Mutational analysis of an antibody Fv designed against an Enterococcus cyclophilin-like fold protein

A glutamate on a β-strand, set among tyrosines and a leucine, marked the site on the target, a cyclophilin-like fold protein from Enterococcus. The binder was an antibody Fv. All structures and outcomes described here were predicted computationally, and none was checked by experiment.

Target sequence: MIRLRINGTEFHVVLEKNSAVKKLQEILPDTFSMNDLHQNEKYYDLSQKLPTNAQRVGMIEAGDVMLYGNSTLVIFYHSFETSYSYTRIGRIKNEGNLADQLGNGALEVERIH

Starting Fv: VH: QVQLVQSGAELKKPGASVKLSCKASGYDFGNHEISWVKQATGQGLEWIGEIDPLSDDTYYNEKFKGRATLTADKSTSTAYMELRSLRSEDSAVYFCAREKYKLGLDIWGTGTTVTVSS VL: DIQMTQSPSSLSASVGDRVTITCKASDHIRGYLAWYQQKPGQAPRLLISGGSTLQTGVPSRFSGSGTGKDYTLTISSLQPEDFATYYCQQVYRKPRTFGGGTKVEIK

The two are predicted to dock like this:
Amino acid sequence: MIRLRINGTEFHVVLEKNSAVKKLQEILPDTFSMNDLHQNEKYYDLSQKLPTNAQRVGMIEAGDVMLYGNSTLVIFYHSFETSYSYTRIGRIKNEGNLADQLGNGALEVERIH
Amino acid sequence: QVQLVQSGAELKKPGASVKLSCKASGYDFGNHEISWVKQATGQGLEWIGEIDPLSDDTYYNEKFKGRATLTADKSTSTAYMELRSLRSEDSAVYFCAREKYKLGLDIWGTGTTVTVSS
Amino acid sequence: DIQMTQSPSSLSASVGDRVTITCKASDHIRGYLAWYQQKPGQAPRLLISGGSTLQTGVPSRFSGSGTGKDYTLTISSLQPEDFATYYCQQVYRKPRTFGGGTKVEIK
């Protein structure tokens, strides 16, 4: 599990068990900025490549945390159909009003240890 | 510098096949999908399909499904499009282009002209 | 599939004119729209992503707007180098689809 503080609120990311998640926990900075993409998702380009197992997911759910390609970390805050492939990283627990909590702009994210 | 270098012009007879190449340089080839786009003379742009070089997943425009095959060779950073059973209406310029994740096609090749004539 | 209807198909304008090109999607595309410029004999050039974000090196006279299904490209003061064909493209779902194009001719 990874704990993130965003806009004063703590979020818990329940992690998948895979090699991408293992490497992510080694390299994810203590603080980082995520960009907003079209009021639908937040993304962060990692400084290093991760191992991947990209698969089509069909449906994105709000709270999903995914890796696009080998270095783009994505947090989704809306649900929608997709034909993109991702490596699953995890899911934000208790994401009921995630769109309201994350807002439409860039995020400053703090990883809590 | 980021660029896509496409193979040279092709002259083909109806019923033949053509395999076009698109060599990428200046970026991590596995980190971006490659689209292929057709433009017949004086016509608009038509999306053929794409390949994710990381997963080898492809998605085809239904119009080209069954005739087009997209592949990628990560060791040479090269994408390929094979078009089979060529007809005169396949005469066009074929572009490869890199997708910047959900932002559009930010880097384009210069195109390969395919001419199909008897 | 999401169809993109672009209008007008062509227009003529004078240097200094304000030019507006519209693109309508058959379904919501949530801002996942790109605009391209193509000059004769050249590959298209990405001008605008996300409906409104200018690409590096694109002059500020170009702007994009729109939400949902309806998107607009505006050239605030047309220059001689702006004669070209312009295309929209939705990048929300696969297959990707382009608008039919708008040829801008300068008088």
């Amino acid at each position: 599990m990874i704990r993130l503080r965003i806009n004063g609120t703590e979020f818990h990311v329940v992690l998948e068990k895979n090699s991408a998640v293992k490497k992510l926990q080694e390299i994810l900075p203590d603080t980082f900025s995520m960009n907003d993409l079209h009021q639908n998702e937040k993304y962060y380009d990692l400084s290093q490549k991760l191992p991947t197992n990209a698969q089509r997911v069909g449906m994105i759910e709000a709270g999903d945390v995914m890796l696009y390609g080998n270095s783009t970390l994505v947090i989704f805050y809306h649900s929608f159909e997709t034909s993109y492939s991702y490596t699953r990283i995890g899911r934000i627990k208790n994401e009921g009003n995630l769109a309201d909590q994350l807002g439409n702009g860039a995020l400053e994210v703090e990883r809590i240890h | 510098q980021v660029q896509l270098v496409q193979s040279g012009a092709e002259l083909k007879k109806p019923g033949a096949s053509v395999k076009l190449s698109c060599k990428a340089s200046g970026y991590d080839f596995g980190n971006h999908e490659i689209s292929w786009v057709k433009q017949a003379t004086g016509q608009g742009l038509e999306w053929i399909g794409e390949i994710d070089p990381l997963s080898d997943d492809t998605y085809y425009n239904e119009k080209f499904k069954g005739r087009a095959t997209l592949t990628a060779d990560k060791s040479t950073s090269t994408a390929y499009m094979e078009l089979r059973s060529l007809r005169s209406e396949d005469s066009a310029v074929y572009f490869c282009a890199r997708e910047k994740y959900k932002l559009g096609l930010d880097i384009w090749g210069t195109g390969t002209t395919v001419t199909v004539s008897s | 599939d999401i169809q993109m209807t672009q209008s007008p198909s062509s227009l003529s304008a004078s240097v200094g004119d304000r030019v507006t090109i519209t693109c309508k999607a058959s379904d919501h595309i949530r801002g996942y729209l790109a605009w391209y410029q193509q000059k004769p004999g050249q590959a298209p050039r990405l001008l605008i992503s996300g409906g409104s974000t200018l690409q590096t090196g694109v002059p500020s006279r170009f702007s994009g707007s729109g939400t949902g299904k309806d998107y607009t490209l505006t050239i605030s003061s047309l220059q001689p180098e702006d004669f070209a064909t312009y295309y929209c493209q939705q990048v929300y779902r696969k297959p990707r689809t382009f608008g039919g194009g708008t040829k801008v001719e300068i008088k």

Binder residues carry the prefix HC (heavy chain) or LC (light chain), and unprefixed residues belong to the target. Numbering is sequential along each chain.

In the starting design, the initial reference, HC Tyr101 of CDR-H3 lay against Leu37, Tyr68 and Tyr84 and hydrogen-bonded to Tyr86 and that glutamate, Glu41. HC Lys102 formed a salt bridge with Glu41. In CDR-H1, HC Asp28 paired with Lys49, while HC Asn31 hydrogen-bonded to Ser71 and the Asn70 backbone.

HC N31D, D57Y and Y59Q together were predicted to impair binding. The original residues had met Asn70 and Ser71, Ser85, and Ser83, respectively. The variant could not be placed reliably, so its contacts were unknown, although aspartate would lack the hydrogen-bond donor of HC Asn31.

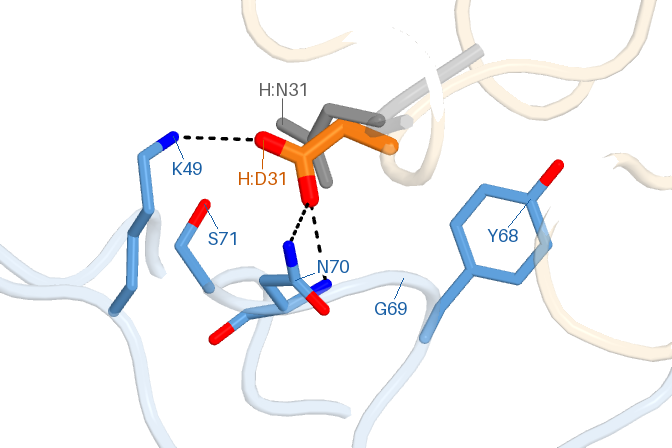
HC N31D near Asn70 and Ser71, with the old side chain gray, the new one orange and target residues blue. Throughout, dashed lines are the polar contacts of just the one model drawn; the text goes by what most predictions agree on, which may be fewer bonds.

HC G30D and S55V with LC K94L were expected to help, and this variant became the reference. HC Val55 packed against Ala54, which serine had only grazed, plausibly a better nonpolar match. LC Leu94 kept the contact with Ser83 but not Tyr84, and HC Asp30 made no lasting contact. Hydrogen bonds also shifted elsewhere, including a new one from HC Glu33 to Tyr68, and no single mutation could be credited.

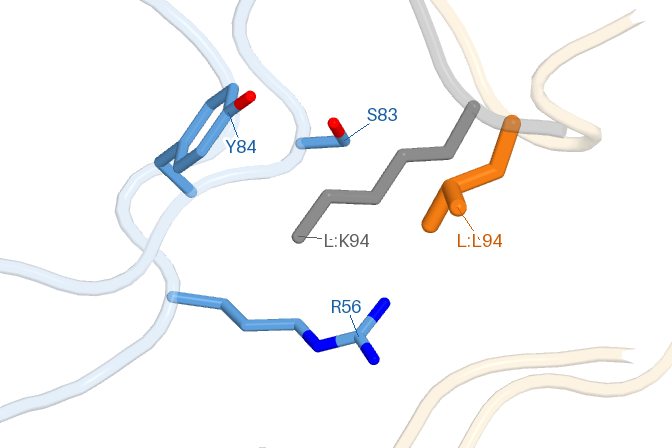
LC K94L beside Arg56, Ser83 and Tyr84.

HC L54I with LC G50S was predicted to destabilize the complex greatly. HC Leu54 had rested on Thr52 and Gly69, and LC Gly50 had just reached His38. No dependable arrangement emerged; altered branching or added bulk may have fitted poorly.

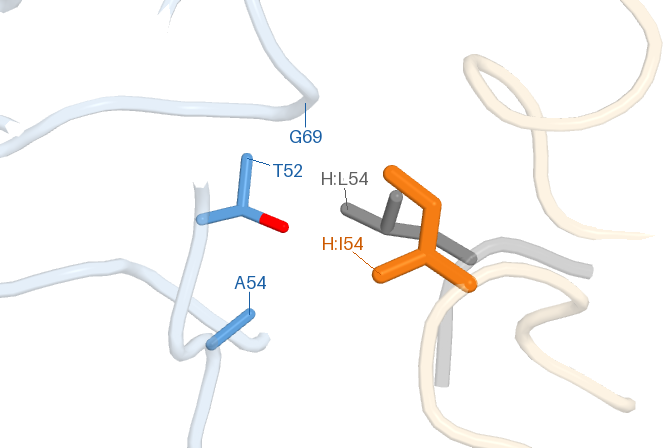
HC L54I beside Thr52, Ala54 and Gly69.

A variant carrying HC K102Y and LC L94Q was less likely to bind, by the model, and its position was uncertain. Tyrosine could not reproduce the salt bridge from HC Lys102 to Glu41, a likely cost, although the leucine against Ser83 was also replaced.

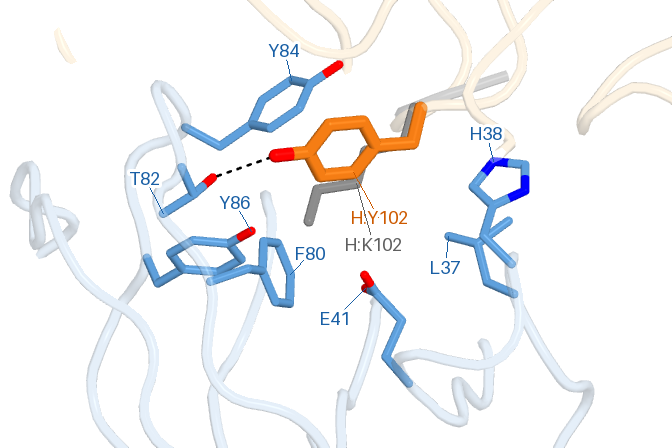
HC K102Y among Leu37, Glu41, Tyr84 and Tyr86.

HC D28Q and N31D with LC R30I were expected to hurt severely. They removed the charge paired with Lys49, the amide bonded to the Asn70 backbone and the arginine lying on Phe80. With no trustworthy structure, the loss of polar complementarity remained an inference.

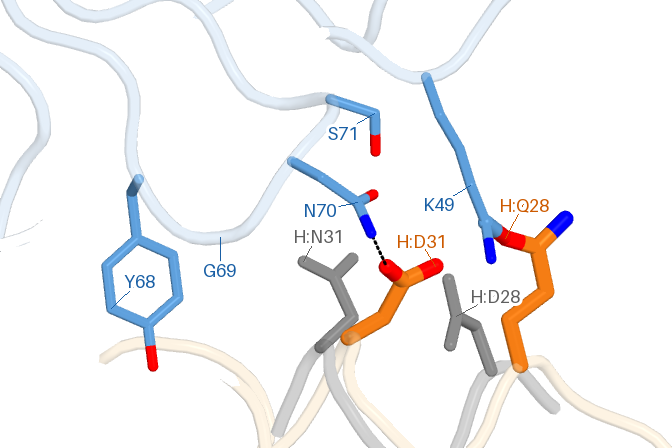
HC N31D and D28Q near Lys49, Asn70 and Ser71.

Combining HC L54Y with LC G50Y and L94N was predicted to impair binding strongly. The new contacts could not be established. Aromatic rings may have been too large beside Thr52, Gly69 and His38, and another polar residue had replaced the leucine on Ser83.

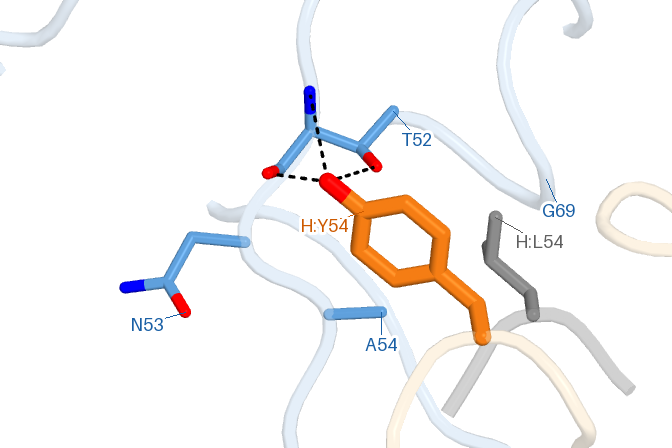
HC L54Y beside Thr52, Asn53, Ala54 and Gly69.

HC E33P with LC G31R was predicted to stabilize the complex greatly, and both were carried forward. LC Arg31 packed against and hydrogen-bonded to Gln39, whereas glycine had merely brushed His38. HC Pro33 gave up the glutamate's bond to Tyr68 and its contact with Tyr84, which LC Tyr32 now touched. The arginine's reach, the removal of an acid near the aromatic patch, or both could have accounted for the gain.

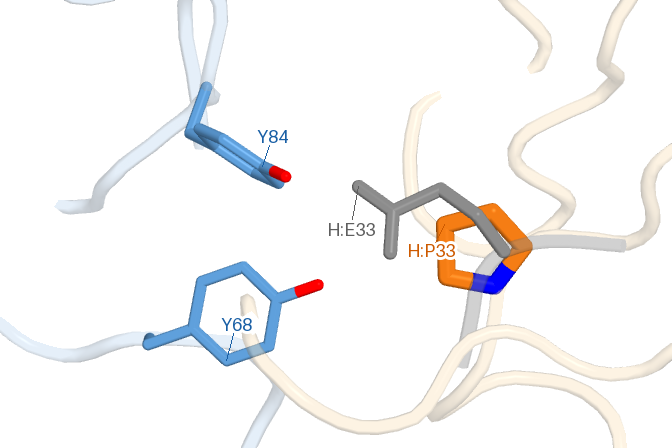
HC E33P beside Tyr68 and Tyr84.

With LC R30K, R31G and L94V, the Fv was far less likely to bind, by the model. LC Arg30 had bonded to Asn40 and lain on Phe80, but lysine made only glancing contacts. Glycine lost Gln39, and valine scarcely reached Ser83. Shortening these side chains apparently cost more than new HC Tyr59 contacts with Arg56 and Ser83 returned.

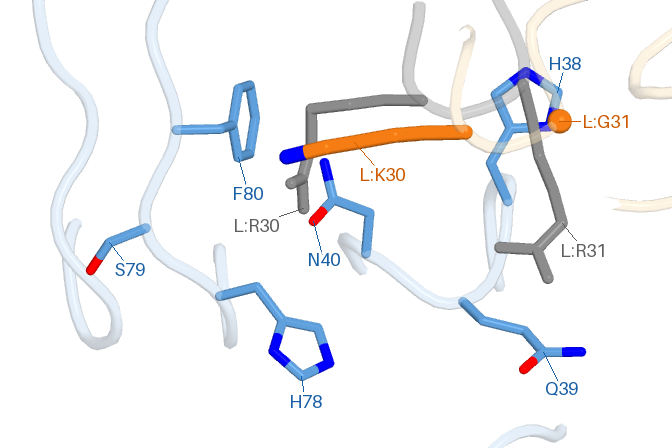
LC R30K and R31G near His38, Gln39, Asn40 and Phe80.

LC R30Q with L94Y was expected to hurt substantially. Glutamine only skimmed Asn40 and Phe80, while tyrosine preserved the packing on Ser83 and LC Arg96 lost its packing on Tyr84. Arginine's long side chain and flat guanidinium may have suited Phe80 better than either lysine or glutamine, though neither replacement was tested alone.

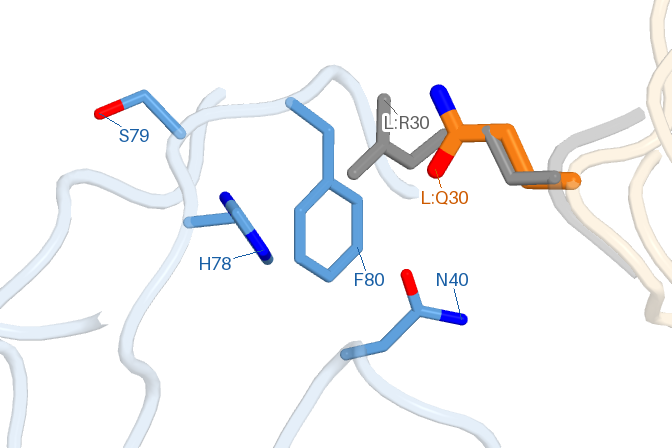
LC R30Q beside Asn40 and Phe80.

LC Y32R, L94D and R96K were predicted to destabilize the complex markedly, leaving no credible placement. LC Tyr32 had lain against His38 and Tyr84, LC Leu94 against Ser83, and LC Arg96 had bridged Ser83 and Tyr84. Exchanging aromatic and aliphatic surface for charges probably suited this patch poorly.

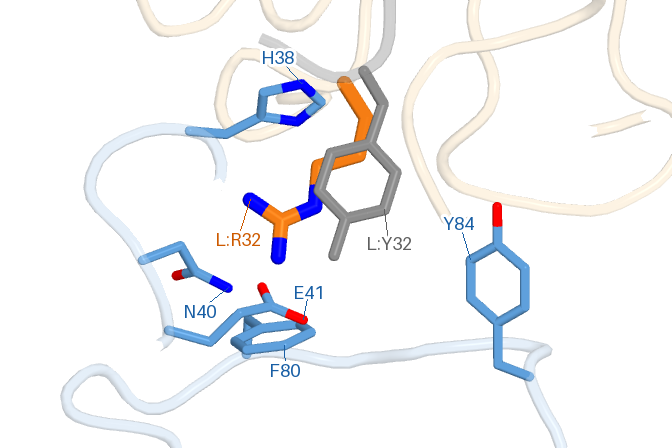
LC Y32R near His38, Asn40 and Tyr84.

HC N31T with E50W was predicted to impair binding. Threonine lost the hydrogen bond to the Asn70 backbone, perhaps through its shorter reach. Tryptophan packed against Tyr84, whereas glutamate had only grazed Arg56, but LC Tyr32 lost its own Tyr84 contact. The added ring may thus have rearranged packing more than it extended it.

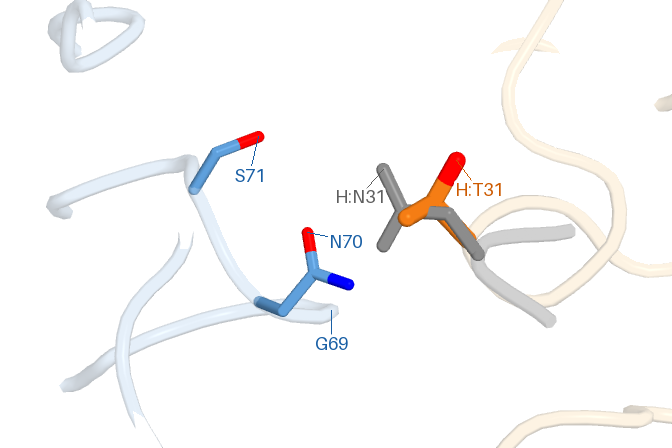
HC N31T beside Gly69, Asn70 and Ser71.

HC P33H and D57A with LC Y92K were predicted to improve binding, giving a new reference. HC His33 packed against Tyr84, whereas proline had hardly touched Tyr68. Elsewhere, HC Asn31 gained a bond to Asn70, HC Val55 reached Ser85, and HC Tyr59 bonded to the Ser83 backbone. Yet HC Ala57 lost a salt bridge to Arg56 and LC Lys92 lost bonds to Glu81 and Ser83, so the contacts explained the gain only partly.

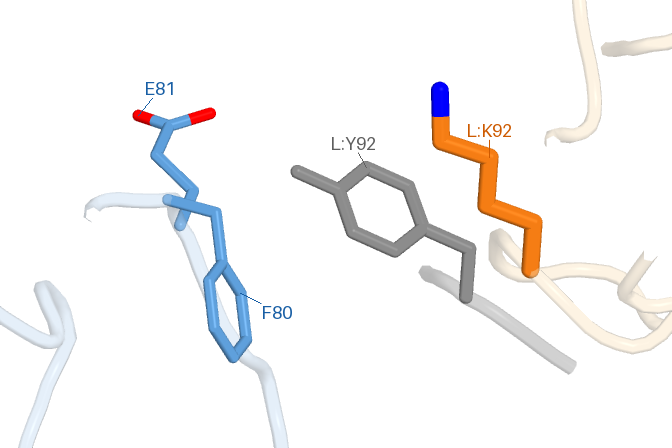
LC Y92K beside Phe80 and Glu81.

HC N31G with Y101L made binding much less likely, by the model, and the complex was poorly defined. Glycine lacked the amide that had engaged Asn70 and Ser71. Leucine offered neither the ring that had sat among the target's tyrosines nor a hydroxyl for Glu41 and Tyr86. Either loss could have been responsible.

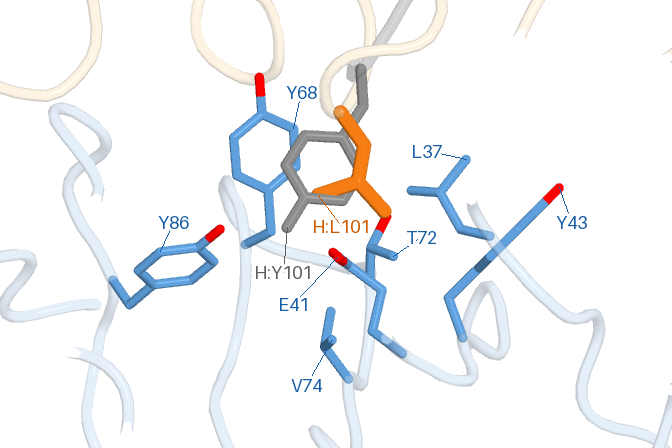
HC Y101L among Leu37, Glu41, Tyr68 and Tyr86.

HC N31L with Y101V was expected to hurt greatly. Again no reliable structure resulted, suggesting that aliphatic side chains could not stand in for the hydrogen-bonding residues at one or both positions.

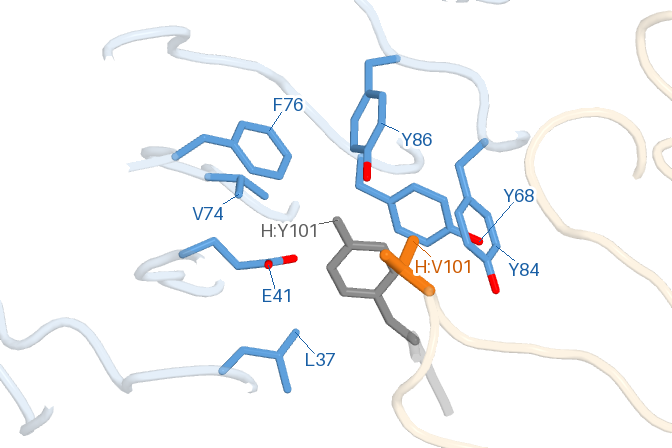
HC Y101V among Leu37, Glu41, Tyr68, Tyr84 and Tyr86.

HC H33W with K102Y was predicted to impair binding severely, with the Fv's placement unresolved. Tryptophan may have crowded Tyr84 where histidine had fitted, and tyrosine again removed the positive charge facing Glu41.

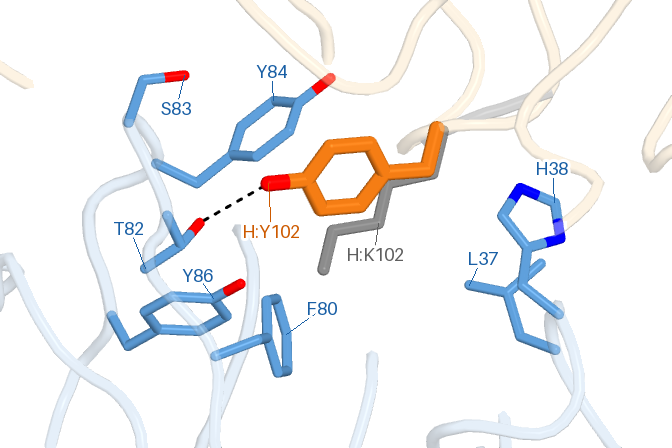
HC K102Y near Leu37, His38, Tyr84 and Tyr86.

The best design overall carried HC G30D, E33H, S55V and D57A with LC G31R, Y92K and K94L. It was far more likely to bind than the starting Fv, by the model, and its interface was predicted with confidence.

Final Fv: VH: QVQLVQSGAELKKPGASVKLSCKASGYDFDNHHISWVKQATGQGLEWIGEIDPLVDATYYNEKFKGRATLTADKSTSTAYMELRSLRSEDSAVYFCAREKYKLGLDIWGTGTTVTVSS VL: DIQMTQSPSSLSASVGDRVTITCKASDHIRRYLAWYQQKPGQAPRLLISGGSTLQTGVPSRFSGSGTGKDYTLTISSLQPEDFATYYCQQVKRLPRTFGGGTKVEIK

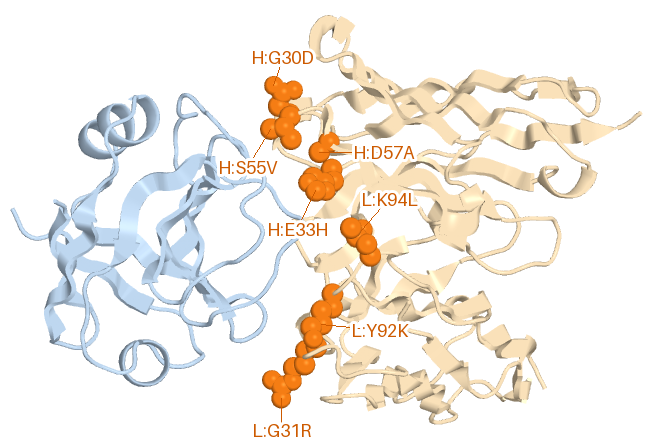
The whole final complex, with the target pale blue, the binder pale orange and side chains differing from the start as orange spheres.

Because mutations always came in groups, preferences at individual positions remained inferences. The predictions favored a core of HC Tyr101 and HC Lys102, supplying an aromatic ring, a hydroxyl and a positive charge to Glu41 and its neighboring tyrosines, with HC Leu103 against Leu37. Around it, they favored an acid at HC 28 for Lys49, an amide at HC 31 for Asn70 and Ser71, a modest ring at HC 33 for Tyr84, and aliphatic HC Leu54 and HC Val55 near Ala54. In the light chain, they favored LC Arg30, LC Arg31 and LC Tyr32 along His38 and Gln39.

The predictions disfavored variants that replaced HC Asn31, HC Leu54, HC Tyr101, HC Lys102 or LC Arg30, enlarged LC Gly50, or put tryptophan at HC 33 or HC 50. The favored designs kept the polar and aromatic core intact while adjusting the contacts around it.